Designing an antibody Fv against a DsbD N-terminal domain protein

A cysteine, set between two leucines in a loop, is the most distinctive residue of this site. The target is a thiol:disulfide interchange protein DsbD N-terminal domain-containing protein from Acidobacteriota, possibly just one domain of it. Every structure and outcome here reflects how a prediction model sees the interface, and none is a laboratory measurement.

Target sequence: MEPAARGSSFQIAVVMNIRPGFHVNAREKSEEYLIATDLKAQLPSGFRSGEVVYPKGKLEAFAFSKKPLNVYQGTVILRLPVDALATAPPGEQHIPLKLRYQACSTELCLPPTTLPLDAAVNIAASASEARPAHSEIFSHR

Starting design: VH: EVQLLESGGGLVQPGGSLRLSCAASGFTFEKYIFSWVRQAPGKGLEWVSAIAPYGGKTYYADSVKGRFTISRDNSKNTLYLQMNSLRDEDTAVYYCAKYSVFFGSEEFADWGQGTLVTVSS VL: DIQMTQSPSSLSASVGDRVTITCQASQDILSLLNWYQQRPGKAPKLLIFEASSLQTGVPSRFSGSGSGTDFTFTISSLQPEDIATYYCQQLLTVPWTFGQGTKLEIK

Backbone model:
Amino acid sequence: MEPAARGSSFQIAVVMNIRPGFHVNAREKSEEYLIATDLKAQLPSGFRSGEVVYPKGKLEAFAFSKKPLNVYQGTVILRLPVDALATAPPGEQHIPLKLRYQACSTELCLPPTTLPLDAAVNIAASASEARPAHSEIFSHR
Amino acid sequence: EVQLLESGGGLVQPGGSLRLSCAASGFTFEKYIFSWVRQAPGKGLEWVSAIAPYGGKTYYADSVKGRFTISRDNSKNTLYLQMNSLRDEDTAVYYCAKYSVFFGSEEFADWGQGTLVTVSS
Amino acid sequence: DIQMTQSPSSLSASVGDRVTITCQASQDILSLLNWYQQRPGKAPKLLIFEASSLQTGVPSRFSGSGSGTDFTFTISSLQPEDIATYYCQQLLTVPWTFGQGTKLEIK
Repeated sequence: MEPAARGSSFQIAVVMNIRPGFHVNAREKSEEYLIATDLKAQLPSGFRSGEVVYPKGKLEAFAFSKKPLNVYQGTVILRLPVDALATAPPGEQHIPLKLRYQACSTELCLPPTTLPLDAAVNIAASASEARPAHSEIFSHR
Repeated sequence: EVQLLESGGGLVQPGGSLRLSCAASGFTFEKYIFSWVRQAPGKGLEWVSAIAPYGGKTYYADSVKGRFTISRDNSKNTLYLQMNSLRDEDTAVYYCAKYSVFFGSEEFADWGQGTLVTVSS
Repeated sequence: DIQMTQSPSSLSASVGDRVTITCQASQDILSLLNWYQQRPGKAPKLLIFEASSLQTGVPSRFSGSGSGTDFTFTISSLQPEDIATYYCQQLLTVPWTFGQGTKLEIK
């Protein structure tokens, strides 16, 4: 994990590794009754975020659905751009995240789940070149 | 009220055929997964077959593949099991079972009362 | 195929006792597990779905817990009408296999 400079921007990457045989609904869901993948951050003082960048889903046919569903499968990366403001405390900071998703197999759907996550970021005490930092979060649903 | 009523069981010789029916009422038939589960006398439950909602994909246990055919008629709210080339080991009570696609559902599964199939010379 | 192993295969207990039955899957099945009660001469009845969720109309003395490979079914205070064989079933992949069953008797 690399220090982020005050007054700079970095990205938190959430890596979803979806169990083979399962999928989750993409951000742009196909059906109203489905629960879309959604990432939210509870940013501490000294930080603010942009909008989460969601990858495009793929339309897939499943035995339980009349219509193809827009889904994520395999490894999927969600990106949250974050600004470290001039008031950001130096040192290791923790940004709580919540990932909501609904996982289905080819035959059955699980209830929606909200997974708490934590992104650790080091904030430099003085201006310096910062590299993107991320935390990898593993989904096994 | 969910009701599942199996019929069509009986005595048949090895190599013979039977067609089981499961008449359903009290719910929207086409939205659910259906399964056949059997129980040999004095034995445990054995999954036999399932059919997905709508015009659905079919699934079979290895012990019955090629001999049994599951089907559904959504206009008649009826599930079927066509059993061909019957063997002594197919002797069992056959149950139909309804399963929700969504585990979050309060009423995930319901079962019928079963129909007895006896395969004997 | 996923094998489901129940323990014990049979059990005797007194009215009012706490009864525990376990089910072990040969591989991770998440929480995709149901528990059924089959009274003598009757069809199976769903008691617990998704490892721990109580089916509508099932008495609260019945409960389930566990995830992954190890699952537990509990009757908190055994009643005379609970004489039955109990089965677990995994629903992760077809074939949706059952455990061998646990026969419960009252002393």

Numbering runs sequentially along each chain. Antibody residues are marked heavy or light, and each mutant is compared with the parent, the best design so far. At the start, heavy CDR-H3 forms backbone hydrogen bonds with that cysteine, target Cys109. CDR-H2 covers target Ala63, Phe64 and Lys66, while the light chain meets target Arg19, Phe22, Leu108, Leu110 and Pro111.

The first mutant is heavy I33L + light L32K. Heavy Ile33 grazes target Glu107 and Leu108, and light Leu32 rests against target Leu110. Predicted binding is greatly reduced, and the parent stays. No reliable complex emerges. A charge beside a hydrophobic leucine may be costly, though the two changes cannot be separated.

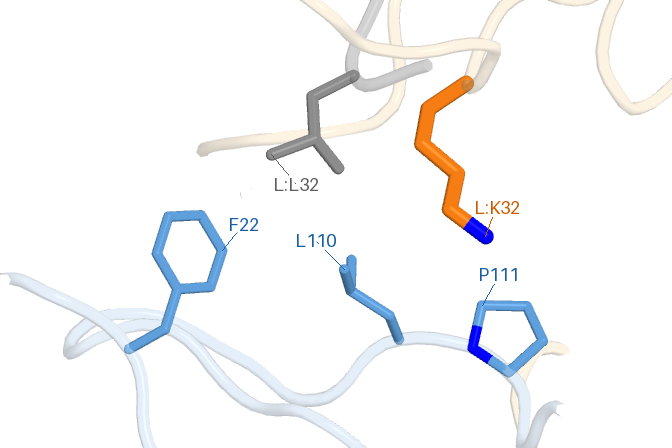
Light L32K near target Phe22, Leu110 and Pro111, with the old side chain gray, the new one orange and target residues blue. Only one of the repeated predictions is pictured each time, with dashes for its possible hydrogen bonds; some don't hold up in repeat predictions, and the text doesn't count them.

Heavy F103L + light E50M alters a phenylalanine whose backbone bonds to target Cys109 and a glutamate lying against target Pro111. The pair is predicted to be advantageous and becomes the parent. Heavy Leu103 keeps the hydrogen bond and adds contact with target Leu108 and Leu110, while light Met50 still meets the proline. Both plausibly suit this nonpolar stretch, although heavy Phe108 loosens its hold on target Leu108.

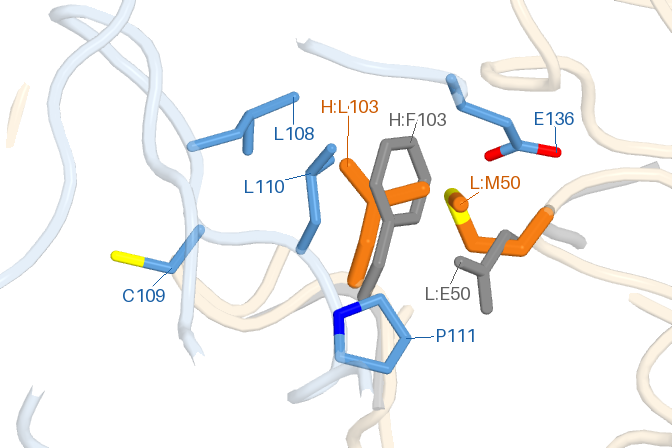
Heavy F103L + light E50M beside target Leu108, Cys109, Leu110 and Pro111.

In heavy Y54S + light L32Y, the old tyrosine spans target Phe64, Ser65 and Lys66, and the old leucine touches target Leu110. Predicted affinity is far lower, so neither change is kept. The model cannot place the antibody with confidence. Serine may give up too much surface, or the new ring may crowd the light-chain side.

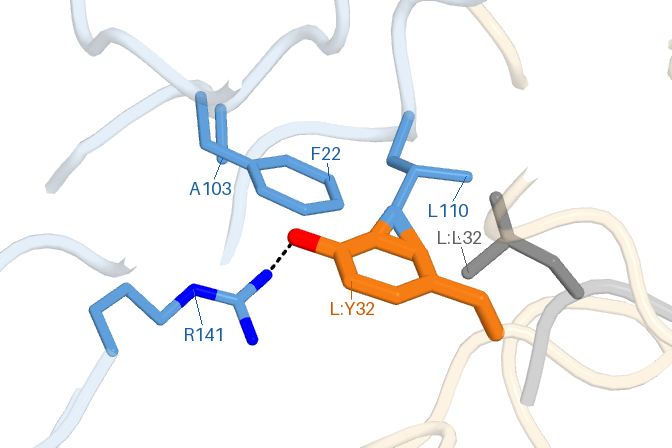
Light L32Y near target Phe22, Ala103 and Leu110.

Heavy A52I + V101W + F102I comes next. Heavy Ala52 touches target Ala63, heavy Val101 meets target Phe64 and bonds to the Cys109 backbone, and heavy Phe102 leans on target Tyr33 and Cys109. This mutant is predicted to bind much worse and is dropped. With no dependable structure, one can only suspect that two enlarged side chains and a lost ring spoil a close fit.

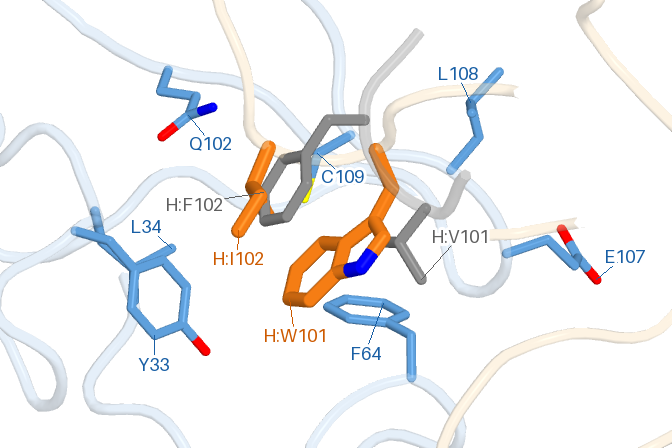
Heavy V101W + F102I among target Tyr33, Leu34, Phe64 and Cys109.

Heavy Y54W + light L91S replaces the tyrosine along target Phe64 to Lys66 and a leucine against target Leu108. The changes are predicted to be tolerated, without a gain, so the parent stands. Heavy Trp54 covers target Ser65 and Lys66 and hydrogen-bonds to the Phe64 backbone, whereas light Ser91 hardly reaches the target leucine. A gain and a loss may cancel, or both may matter little.

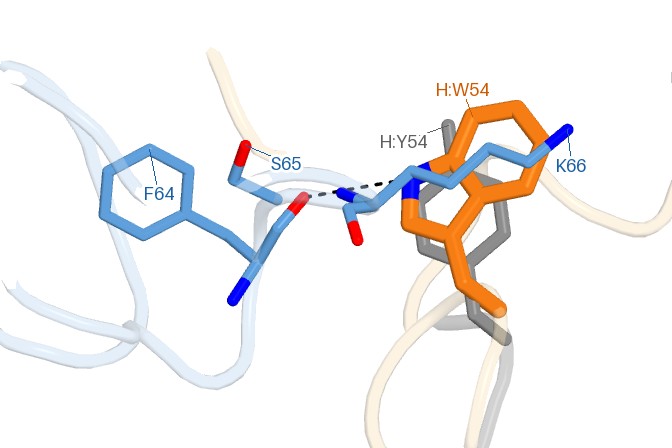
Heavy Y54W beside target Phe64, Ser65 and Lys66.

Heavy P53N + G104P changes a proline resting on target Phe64 and a glycine that brushes target Pro111. The predicted effect is strongly negative, and the mutant is discarded. Heavy Asn53 gains a hydrogen bond to the target Phe64 backbone, but heavy Pro104 makes no lasting contact and heavy Leu103 loses its bond to target Cys109. Proline's restricted backbone may distort CDR-H3.

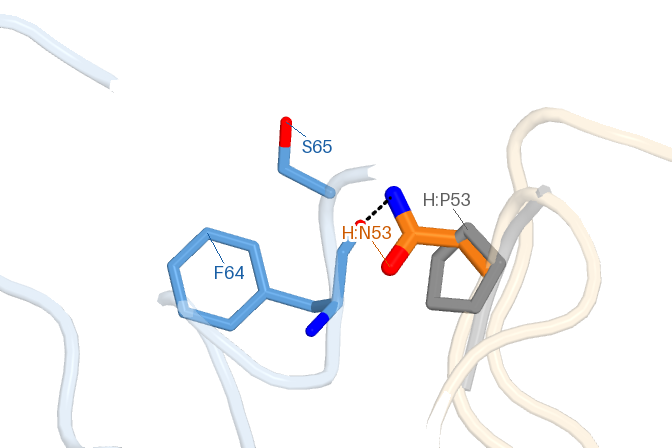
Heavy P53N near target Phe64 and Ser65, with the parent laid onto the mutant's pose.

Light L30P + L92Y involves two leucines on target Phe22, the first also touching target Arg19. Predicted binding is essentially unchanged, and the parent remains. Light Pro30 keeps only the arginine contact, while light Tyr92 reaches both target residues. The larger ring may cover what proline gives up.

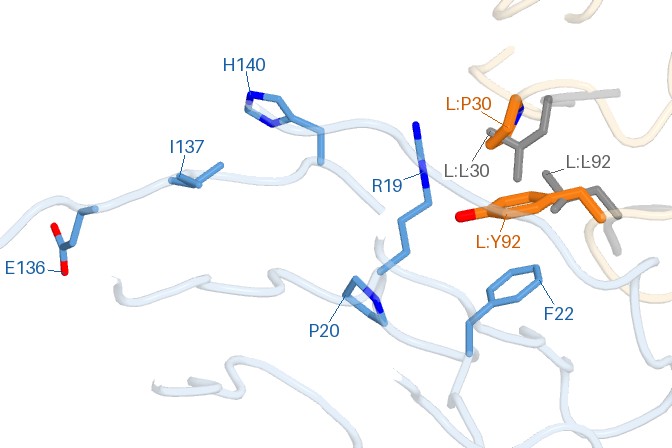
Light L30P + L92Y beside target Arg19, Pro20 and Phe22.

Heavy Y54Q + F108Y takes the tyrosine off target Phe64 to Lys66 and alters a ring that now only skims target Leu108. The combination is predicted to be damaging and is not adopted. Heavy Gln54 touches only target Lys66, and heavy Tyr108 remains marginal. The lost aromatic coverage is the likelier cause.

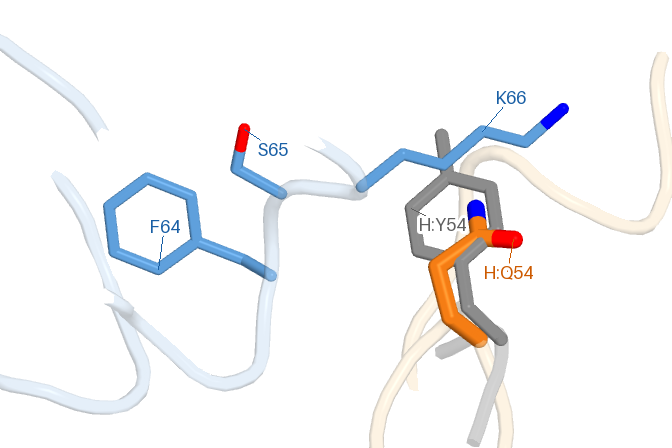
Heavy Y54Q beside target Phe64, Ser65 and Lys66.

Heavy Y54K + L103G changes the same tyrosine along with the leucine that meets target Leu108, Cys109 and Leu110. Predicted affinity falls steeply, leaving the parent in place. No trustworthy arrangement is found. The new lysine could repel target Lys66, and glycine both removes hydrophobic contact and may loosen the loop.

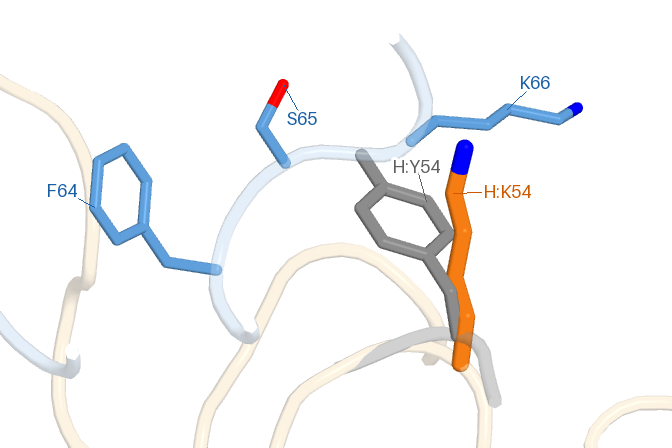
Heavy Y54K near target Phe64, Ser65 and Lys66, with the mutant laid onto the parent's pose.

Heavy L103F + light L92F restores the original ring in place of the leucine on target Leu108 to Leu110, and replaces a leucine on target Phe22. The mutant is predicted to bind worse and is set aside. Light Phe92 keeps its partner, but heavy Phe103 shifts to target Pro111 and Pro112, without the Cys109 bond. Phenylalanine makes that bond in the starting design, so it is probably a poorer fit than leucine without being incompatible.

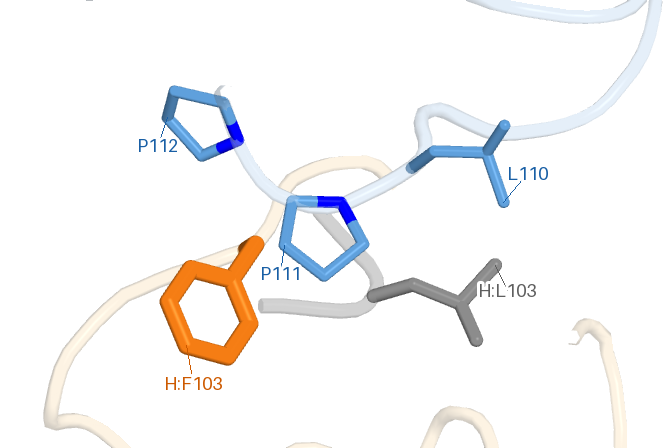
Heavy L103F near target Leu110, Pro111 and Pro112, with the parent laid onto the mutant's pose.

Heavy A52S + V101T adds hydroxyls to the alanine on target Ala63 and the valine between target Phe64 and Cys109. Predicted binding is reduced, so the parent is retained. Most contacts survive, including the backbone bond, though heavy Thr101 no longer nestles against the cysteine. Neither hydroxyl shows a hydrogen-bond partner on the target, so shielding them from water may go unrepaid.

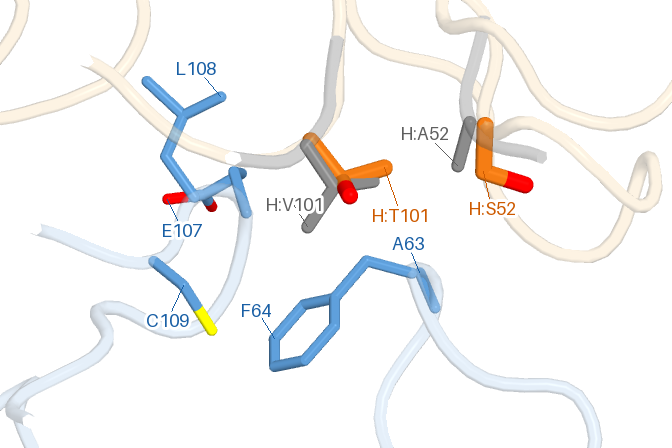
Heavy A52S + V101T near target Ala63, Phe64 and Cys109.

Heavy G104S + light V94F changes the glycine brushing target Pro111 and a valine with no consistent target contact. The predicted effect is positive, and both changes carry forward. Heavy Ser104 settles against the proline, and light Phe94 reaches target Glu107. Heavy Glu30 also gains a salt bridge to target Lys66, and heavy Phe108 returns to target Leu108. These additions seem to outweigh lost contacts from heavy Val101 to target Cys109 and from light Met50 to target Pro111.

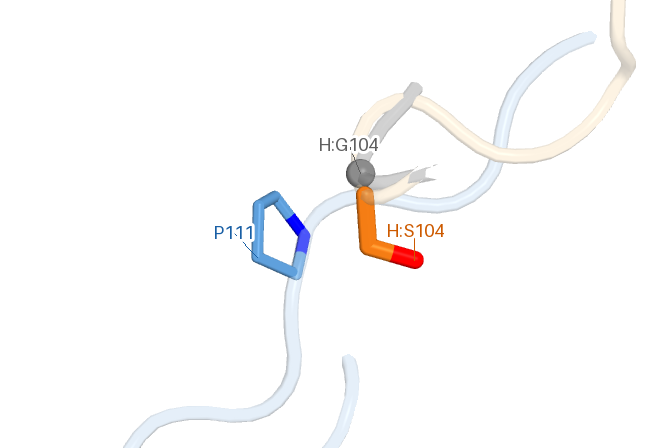
Heavy G104S beside target Pro111.

In heavy I33Y + G55L + E106K, the isoleucine lightly touches target Glu107 and Leu108, while the other two residues have no steady contact. Predicted affinity is higher, making this the new parent. Heavy Tyr33 lies against target Phe64 and Glu107 and hydrogen-bonds to the glutamate's backbone, linking two target loops. That is the most visible explanation, but heavy Leu55 and Lys106, though still off the target, could contribute indirectly.

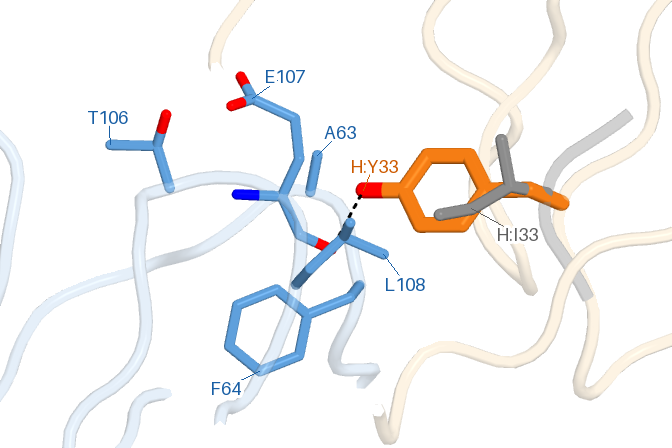
Heavy I33Y among target Ala63, Phe64, Glu107 and Leu108.

Heavy L103E + light L91V alters two leucines on target Leu108, the heavy one also engaging target Cys109 and Leu110. The pair is predicted to be severely damaging and is dropped. Light Val91 keeps its contact, but heavy Glu103 touches only target Pro111, losing the backbone bond, and heavy Ser104 leaves the proline. A carboxylate probably sits poorly among the target's leucines.

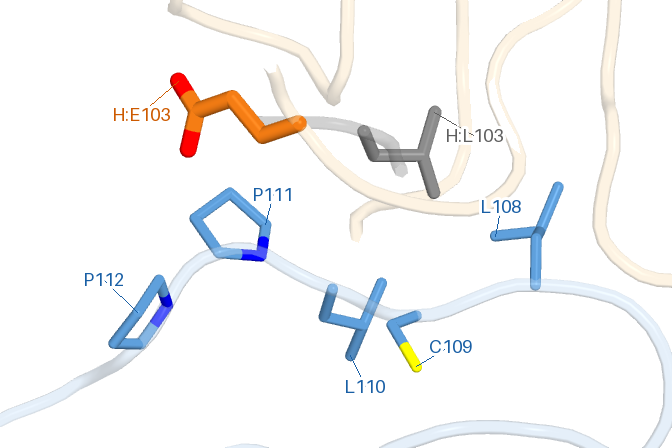
Heavy L103E near target Leu108, Cys109, Leu110 and Pro111.

The best design carries heavy I33Y + G55L + F103L + G104S + E106K and light E50M + V94F. It is predicted to bind far better than the start, with moderate confidence in the modelled interface.

Final design: VH: EVQLLESGGGLVQPGGSLRLSCAASGFTFEKYYFSWVRQAPGKGLEWVSAIAPYLGKTYYADSVKGRFTISRDNSKNTLYLQMNSLRDEDTAVYYCAKYSVFLSSKEFADWGQGTLVTVSS VL: DIQMTQSPSSLSASVGDRVTITCQASQDILSLLNWYQQRPGKAPKLLIFMASSLQTGVPSRFSGSGSGTDFTFTISSLQPEDIATYYCQQLLTFPWTFGQGTKLEIK

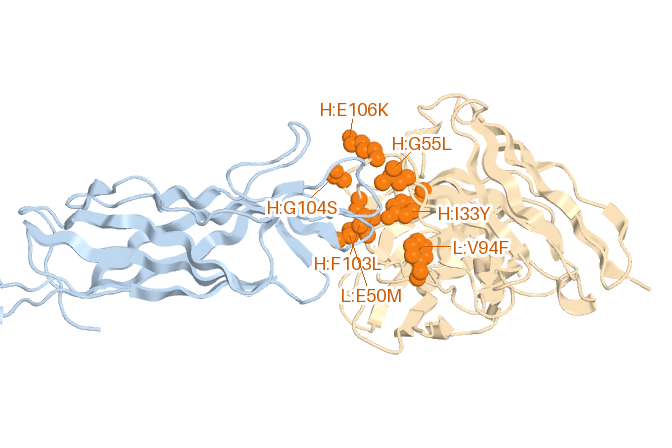
The whole final complex, with the target pale blue, the antibody pale orange and side chains that differ from the start as orange spheres.

The predictions favor backbone hydrogen bonds from heavy 101 and 103 to target Cys109, surrounded by nonpolar side chains: valine, phenylalanine and leucine at heavy 101 to 103, leucine at light 32 and methionine at light 50. They favor aromatic rings at heavy 33 and light 94 near target Glu107, and at heavy 54 along target Phe64 to Lys66. Small residues suit heavy 52 and 104. At the edges, heavy Glu30 and light Asp28 pair with target Lys66 and Arg19, and the contacts around target Phe22 allow some variation.

Since every change is tested in combination, the warnings are inferences. The predictions argue against charges facing the target's leucines, bulk or hydroxyls at heavy 52 and 101, losing the ring at heavy 54, and proline at heavy 104 or anything else that disturbs the backbone pairing with target Cys109.